# Notebook: an antibody Fv against a *Bradyrhizobium* signal transduction histidine kinase

## The starting design

The target is a signal transduction histidine kinase from *Bradyrhizobium* sp., possibly one domain of it. The binder is an antibody Fv. Structures and binding outcomes here are all computed from modelled complexes; none is measured.

Target sequence: MLVESVRDYAIFTMDRDGIITSWPAGAAAVFGWSEGEILGRSVDTTFVPEDVASGEPQKERERALLQGIAPNVREHLRKDGSRIFIHGSTQPLAGSGGIREFIKIGQDVTDPAGTAGLGRE

Starting design: VH: QVQLQQSGAELVRPGTSVKMSCKAAGYESLFKPIGWIKQRPGHGLEWIGDIFPLFGFTNYNEKFKVKATLTADTSSVTAYMQLSSLTSEDSAIYYCTRANGVFLEYWGQGTLVTVSA VL: DIVMTQSPSSLAMSVGQKVTLSCKSSQSLYEDADKKYFLAWYQQKPGQSPKMLVYFADKKVSGVPDRFIGSGSGTDFTLTISSVQAEDLADYFCQQLGHTPATFGAGTKLELK

Numbering runs sequentially along each chain shown. In the starting model, heavy-chain F31, F52 and L54 rest against target strand residues I11, I103 and I105. Heavy-chain P33, W47 and D50 meet the target loop from L93 to G97, where D50 also hydrogen-bonds. Heavy-chain N59 and light-chain T100 reach target R100, light-chain A102 pairs backbone to backbone with target G97, and light-chain K36 lies on target helix residue L66.

Each variant below is built on the working design, the best so far, and compared with it.

## Light-chain A102S

This CDR-L3 change is predicted to be tolerated, with no clear gain, so the working design keeps A102. Both residues pair with the backbone of target G97 and lie against it. S102 adds a side-chain hydrogen bond to the backbone of S96. That extra polar contact probably adds little to a loop already held by backbone pairing.

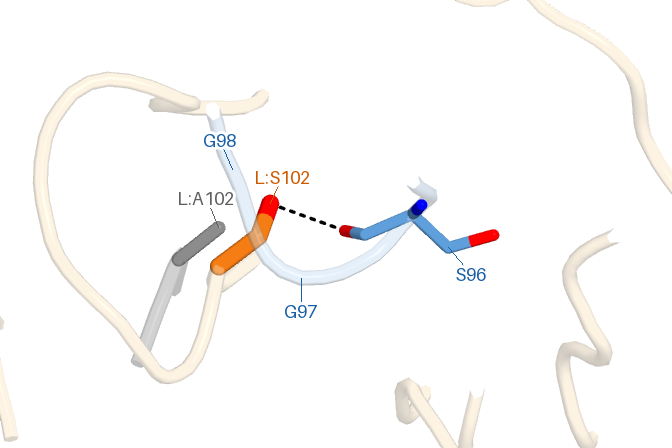
Light-chain A102S with target S96, G97 and G98; the old side chain is gray, the new one orange and the target blue. Only one of the repeated predictions is pictured each time, with dashes for its possible hydrogen bonds; a bond that most other predictions lack is treated as absent in the text.

## Light-chain A33L/D34A

This CDR-L1 pair is expected to enhance affinity strongly, and both changes are carried forward. A33 has no steady target contact, whereas L33 covers helix residues Q58, R61, E62 and L65. D34 only grazes L66; A34 rests on L65 and L66. A larger nonpolar side chain and the loss of a charge beside leucines both plausibly help, but the pair is not separated.

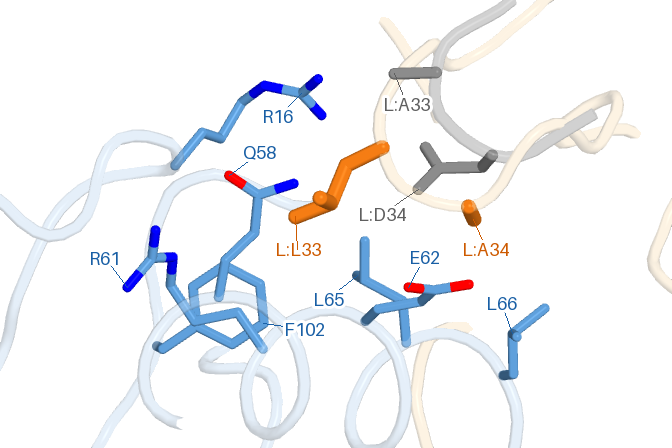
Light-chain A33L and D34A with target R16, Q58, R61, E62, L65, L66 and F102.

## Light-chain E31Y

The predicted effect of this CDR-L1 change is positive, and Y31 joins the working design. E31 forms a salt bridge with target R16. Y31 gives that up but lies against R16, L65 and I99, while neighboring light-chain D32 now pairs with R16. The likely gain is a broad aromatic surface that suits both the arginine and the nonpolar residues.

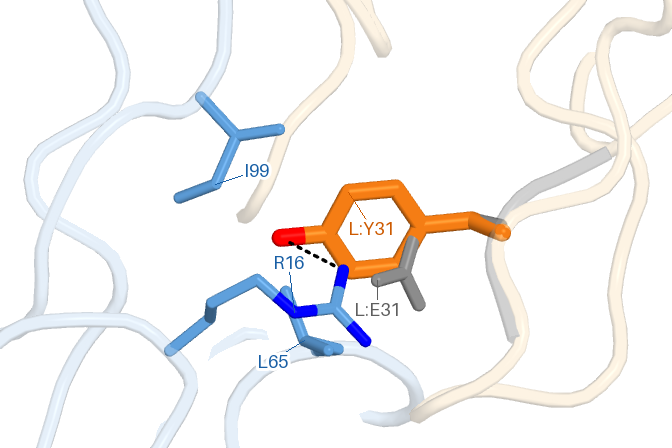
Light-chain E31Y with target R16, L65 and I99.

## Heavy-chain F57L/G101N

Together these changes are predicted to be severely damaging, and neither is kept. In CDR-H2, F57 has no steady contact and L57 merely grazes target L93. In CDR-H3, G101 lightly touches G68, P92 and A94; N101 brushes Q67 and G68 instead. Heavy-chain K32 loses its hydrogen bond to Q91, and light-chain D32 loses its salt bridge with R16. A bulkier, polar side chain at 101 may fit poorly, though this variant cannot isolate it.

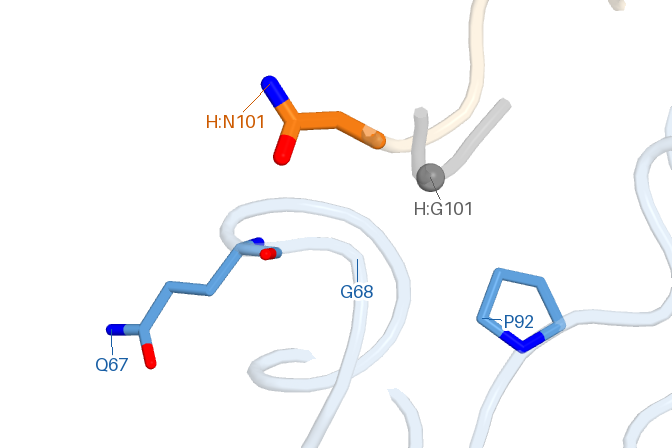
Heavy-chain G101N with target Q67, G68 and P92.

## Heavy-chain V102Q with light-chain L33N

This combination is expected to reduce affinity sharply, so V102 and L33 remain. In the working design, heavy-chain V102 sits against target L65, P92 and I99, and light-chain L33 against Q58, L65 and F102. The model cannot place either replacement reliably. Both changes put a polar amide where a nonpolar side chain met largely nonpolar surface, a plausible reason for the joint loss.

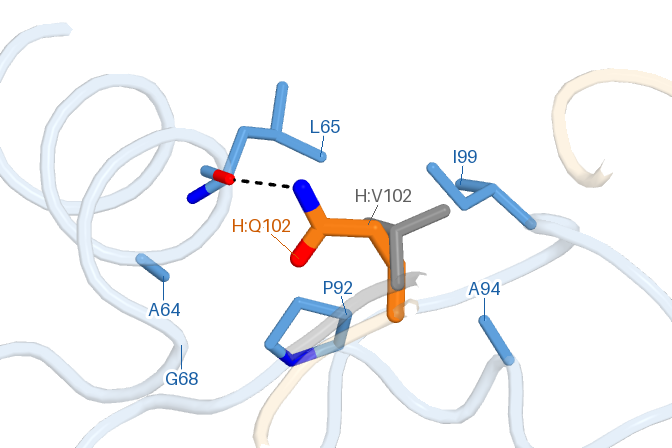
Heavy-chain V102Q with target A64, L65, G68, P92, A94 and I99.

## Heavy-chain F57L/L104I with light-chain G98V

The trio is predicted to be advantageous, and all three changes are carried forward. L57 still has no steady contact, and I104 keeps L104's place against target S96. Light-chain G98 only grazes I99, while V98 makes a backbone hydrogen bond to R16. These contacts do not show which change matters. F57L now appears in a favorable variant, which makes G101N the likelier culprit in the earlier pair.

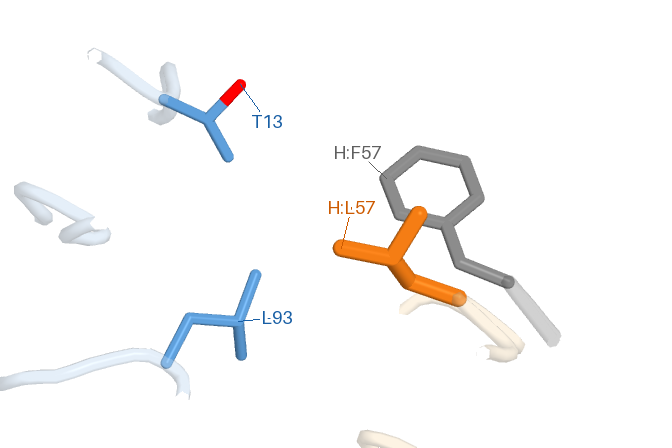
Heavy-chain F57L with target T13 and L93.

## Light-chain Y31F/T100S

This pair is predicted to be tolerated, roughly level with the working design, which keeps Y31 and T100. F31 lies on the same target residues as Y31: R16, L65 and I99. S100 keeps T100's hydrogen bond to the backbone of G97 and its contact with R100, adding a hydrogen bond to R100. The aromatic ring at 31 seems to matter more than its hydroxyl.

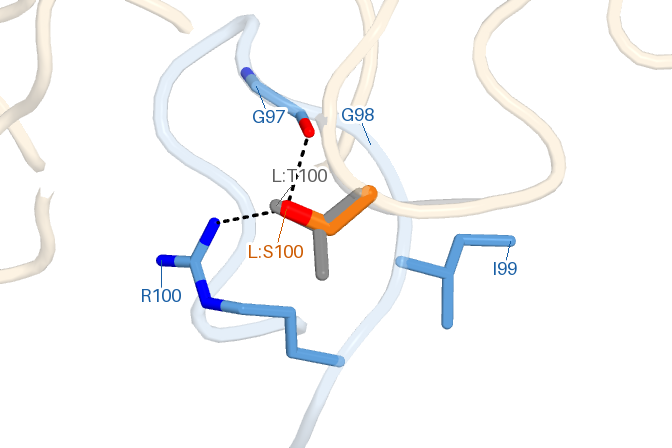
Light-chain T100S with target G97, G98, I99 and R100.

## Heavy-chain Y27I/F31Q/A99Y

The predicted effect of this trio is strongly negative, and the working design stands. Residue 27 has no steady contact before or after. Q31 retains F31's backbone hydrogen bond to target Q91 but not its aromatic ring. Y99 rests on G95, where A99 only grazed S96. Elsewhere, light-chain H99 loses its hydrogen bond to R16. The contacts do not settle which change does the harm.

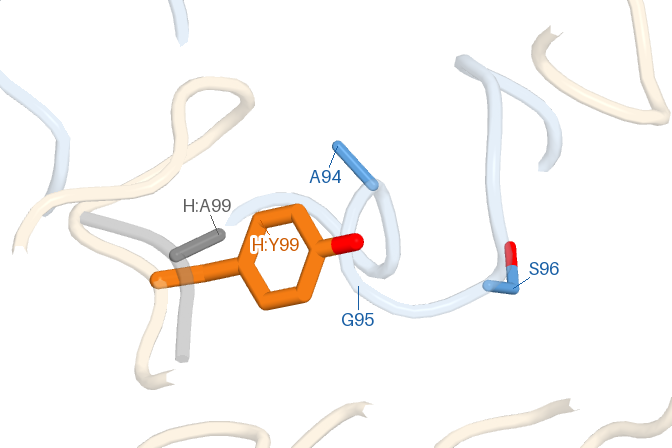
Heavy-chain A99Y with target A94, G95 and S96.

## Light-chain A34V

Tested alone, this change is predicted to be tolerated, so A34 stays. V34 keeps the contacts with target L65 and L66 and adds E62. Meanwhile, neighboring light-chain L33 loses contact with R61 and L65. The slightly larger nonpolar side chain appears to trade contacts rather than add to them.

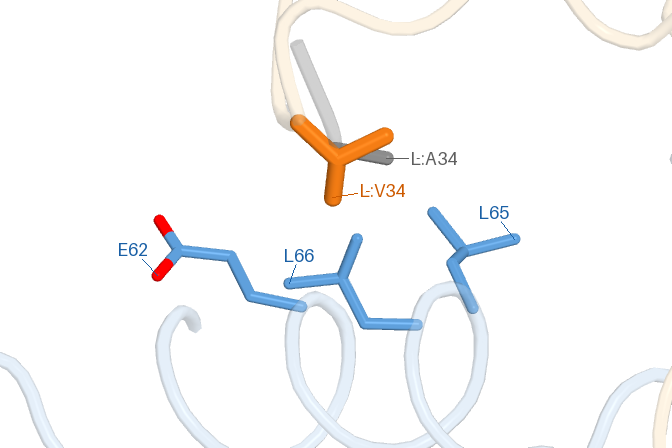
Light-chain A34V with target E62, L65 and L66.

## Heavy-chain F31V with light-chain F56Y

Affinity is expected to fall steeply with this pair, and neither change is retained. V31 keeps the backbone hydrogen bond to target Q91. In CDR-L2, Y56 still lies on L66 and gains a side-chain hydrogen bond to the backbone of L65 and L66. The listed contacts therefore do not explain the loss. One possibility is the missing aromatic ring at heavy-chain 31, also absent from the damaging F31Q combination.

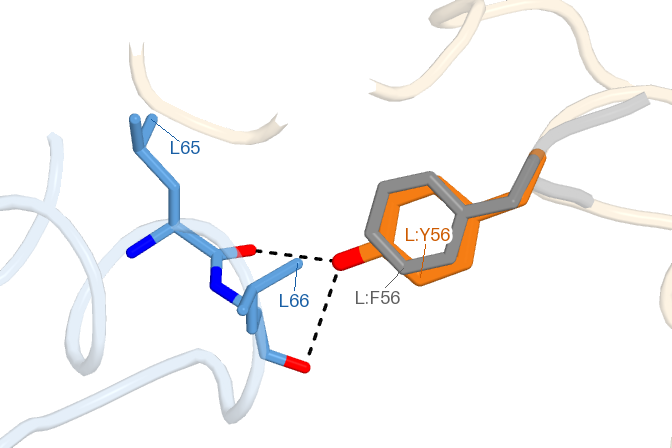
Light-chain F56Y with target L65 and L66.

## Light-chain Y31R/T100L

This pair is predicted to be highly damaging, and the working design is unchanged. It normally has Y31 against target R16, L65 and I99, with T100 hydrogen-bonded to the backbone of G97 and resting on R100. Neither new residue is placed dependably. R31 would bring positive charge toward R16, and L100 cannot make T100's side-chain hydrogen bond; either could contribute.

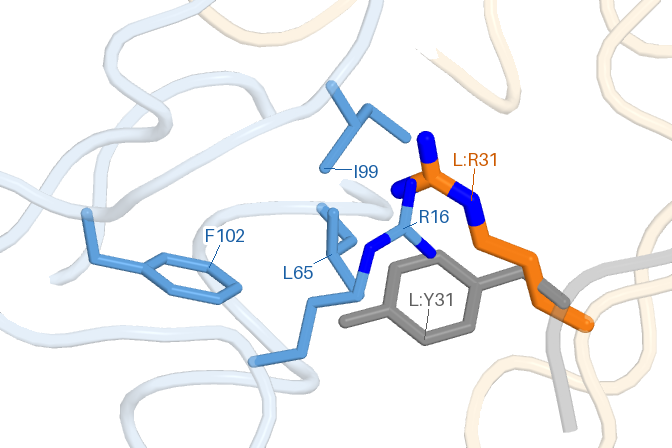
Light-chain Y31R, laid onto the earlier design's pose, with target R16, L65, I99 and F102.

## Light-chain Y31D/A34V/L97N

The trio is expected to reduce affinity, so none of it is carried forward. D31 forms a salt bridge with target R16 but loses Y31's contact with L65 and I99. V34 adds E62 to its leucine contacts. N97 gives up L97's contact with S96 and its backbone pairing with I99. Since A34V alone is tolerated, the other two changes are likelier causes; one salt bridge may not repay the lost nonpolar contact.

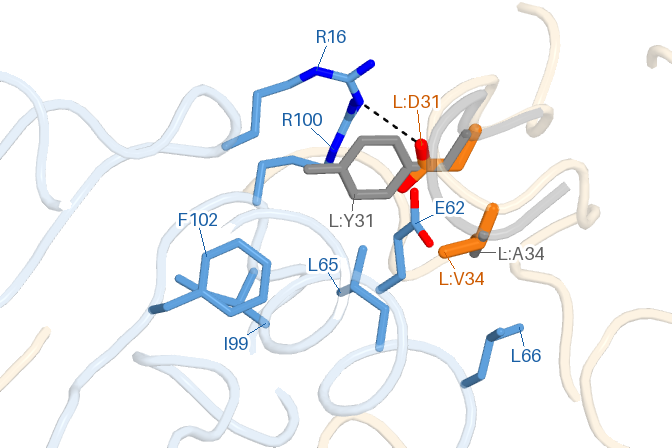
Light-chain Y31D and A34V with target R16, E62, L65, L66, I99, R100 and F102.

## Light-chain Y31H/L33N

The predicted effect here is strongly negative, and both original residues stay. H31 touches only L65 of the three target residues Y31 covers. N33 merely brushes Q58 and E62, where L33 also covers R61 and L65. A shorter, polar side chain at 33 suits this leucine-bearing helix poorly, a reading that also fits the earlier L33N combination, though H31 may share the blame.

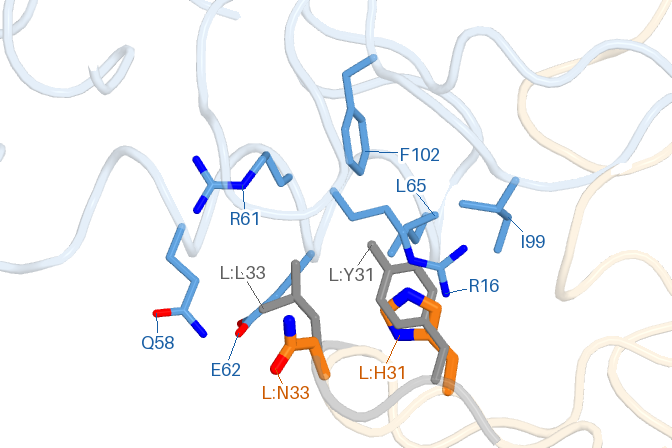
Light-chain L33N and Y31H with target R16, Q58, R61, E62, L65, I99 and F102.

## Light-chain T100E/A102P

This CDR-L3 pair is predicted to be severely damaging, and it is not adopted. E100 gains a salt bridge with target R100 but loses T100's hydrogen bond to the backbone of G97. P102 has no steady contact, so A102's backbone pairing with G97 disappears. Proline lacks the backbone N–H of other residues, which may contribute, but the two changes are not isolated.

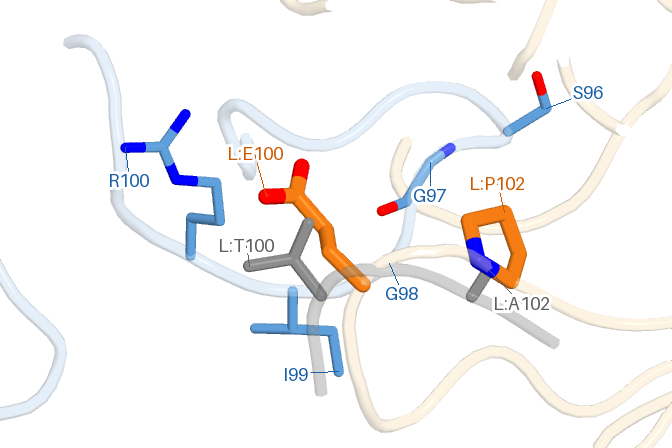
Light-chain T100E and A102P with target S96, G97, G98, I99 and R100.

## Heavy-chain N59E with light-chain A102S

The pair is expected to enhance affinity, and both changes enter the working design. N59 only grazes target R100; E59 forms a salt bridge with it and also rests on A94, despite lying near the like-charged E101. S102 again adds a hydrogen bond to the backbone of S96. Because A102S alone was neutral in an earlier background, the opposite charge facing R100 is the likelier source of the gain.

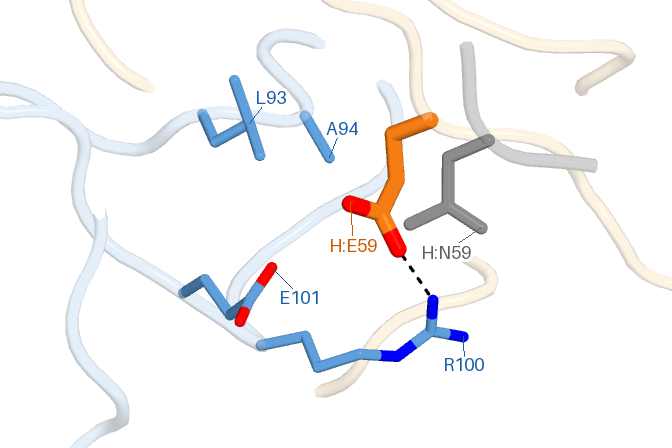
Heavy-chain N59E with target L93, A94, R100 and E101.

## Heavy-chain L30S with light-chain F56H/L97I

This trio is predicted to be damaging, and the working design holds. Residue 30 has no steady contact in either version. H56 only skims target L66, which F56 covers more fully. I97 keeps the backbone pairing with I99 but loses L97's contact with S96 and G98. Reduced nonpolar contact at 56 and 97 may explain the drop, without showing which matters more.

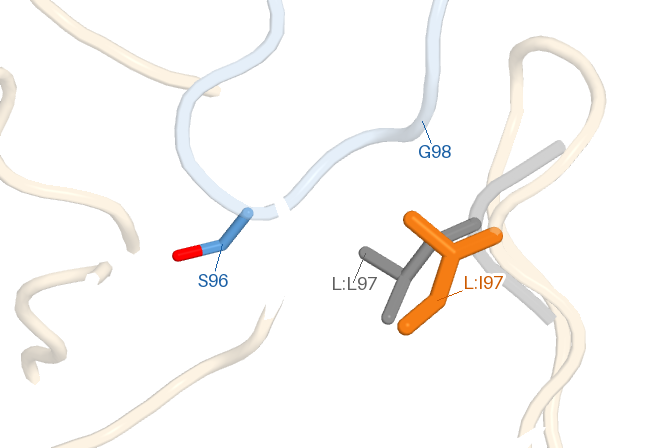
Light-chain L97I with target S96 and G98.

## Light-chain L33D/S102V

The predicted effect is strongly negative, and neither change is kept. D33 gains a salt bridge with target R16 but abandons R61, E62 and L65. V102 still touches G97 but loses the hydrogen bonds S102 makes to S96 and G97. The binder also shifts on the target, blurring the comparison. An acidic side chain in place of L33 probably suits the leucine-bearing, E62-containing helix poorly.

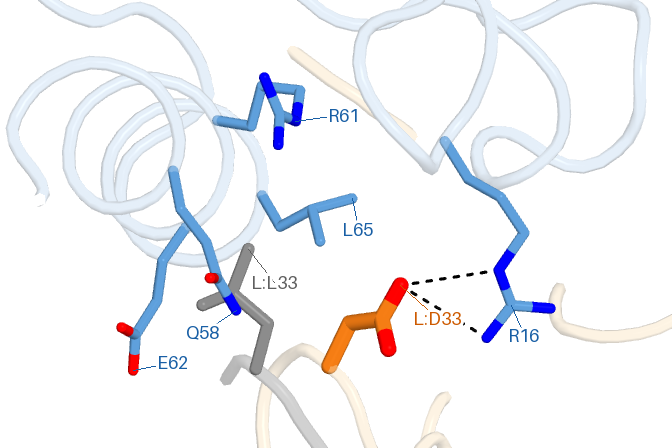
Light-chain L33D with target R16, Q58, R61, E62 and L65.

## The final design

The best design is the working design that took in heavy-chain N59E and light-chain A102S. It is predicted to bind far better than the starting design, with a confidently modelled interface.

Final design: VH: QVQLQQSGAELVRPGTSVKMSCKAAGYESLFKPIGWIKQRPGHGLEWIGDIFPLFGLTEYNEKFKVKATLTADTSSVTAYMQLSSLTSEDSAIYYCTRANGVFIEYWGQGTLVTVSA VL: DIVMTQSPSSLAMSVGQKVTLSCKSSQSLYYDLAKKYFLAWYQQKPGQSPKMLVYFADKKVSGVPDRFIGSGSGTDFTLTISSVQAEDLADYFCQQLVHTPSTFGAGTKLELK

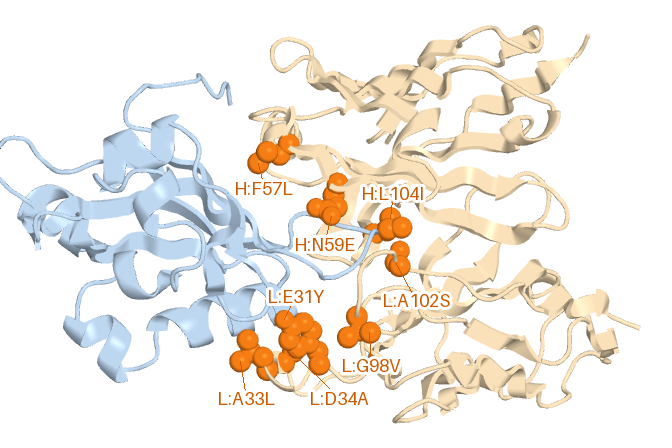
The whole final complex, with the target pale blue, the binder pale orange and the side chains that differ from the start shown as orange spheres.

## What this target wants from a binder

On the target helix, the predictions favor nonpolar light-chain residues: leucine at 33, small alanine or valine at 34, and phenylalanine at 56. Asparagine or aspartate at 33 appears only in strongly damaging combinations. At light-chain 31, an aromatic ring over R16, L65 and I99 is favored; tyrosine improves on glutamate, and phenylalanine appears equivalent. Arginine, aspartate and histidine there all occur in losing combinations.

Along the target loop from S96 to R100, the predictions favor preserved backbone pairing and small hydroxyl side chains in CDR-L3: threonine or serine at 100, alanine or serine at 102. Leucine at 97 is the safer choice. Glutamate at heavy-chain 59 is a promising partner for target R100, though its gain came alongside A102S.

On the heavy chain, the predictions support keeping phenylalanine at 31, valine at 102 and glycine at 101, with the caution that their replacements were tested only in combinations. The broader pattern is to avoid trading nonpolar contact for a single new polar or charged one, and to place charge where an opposite charge waits and little existing contact is lost.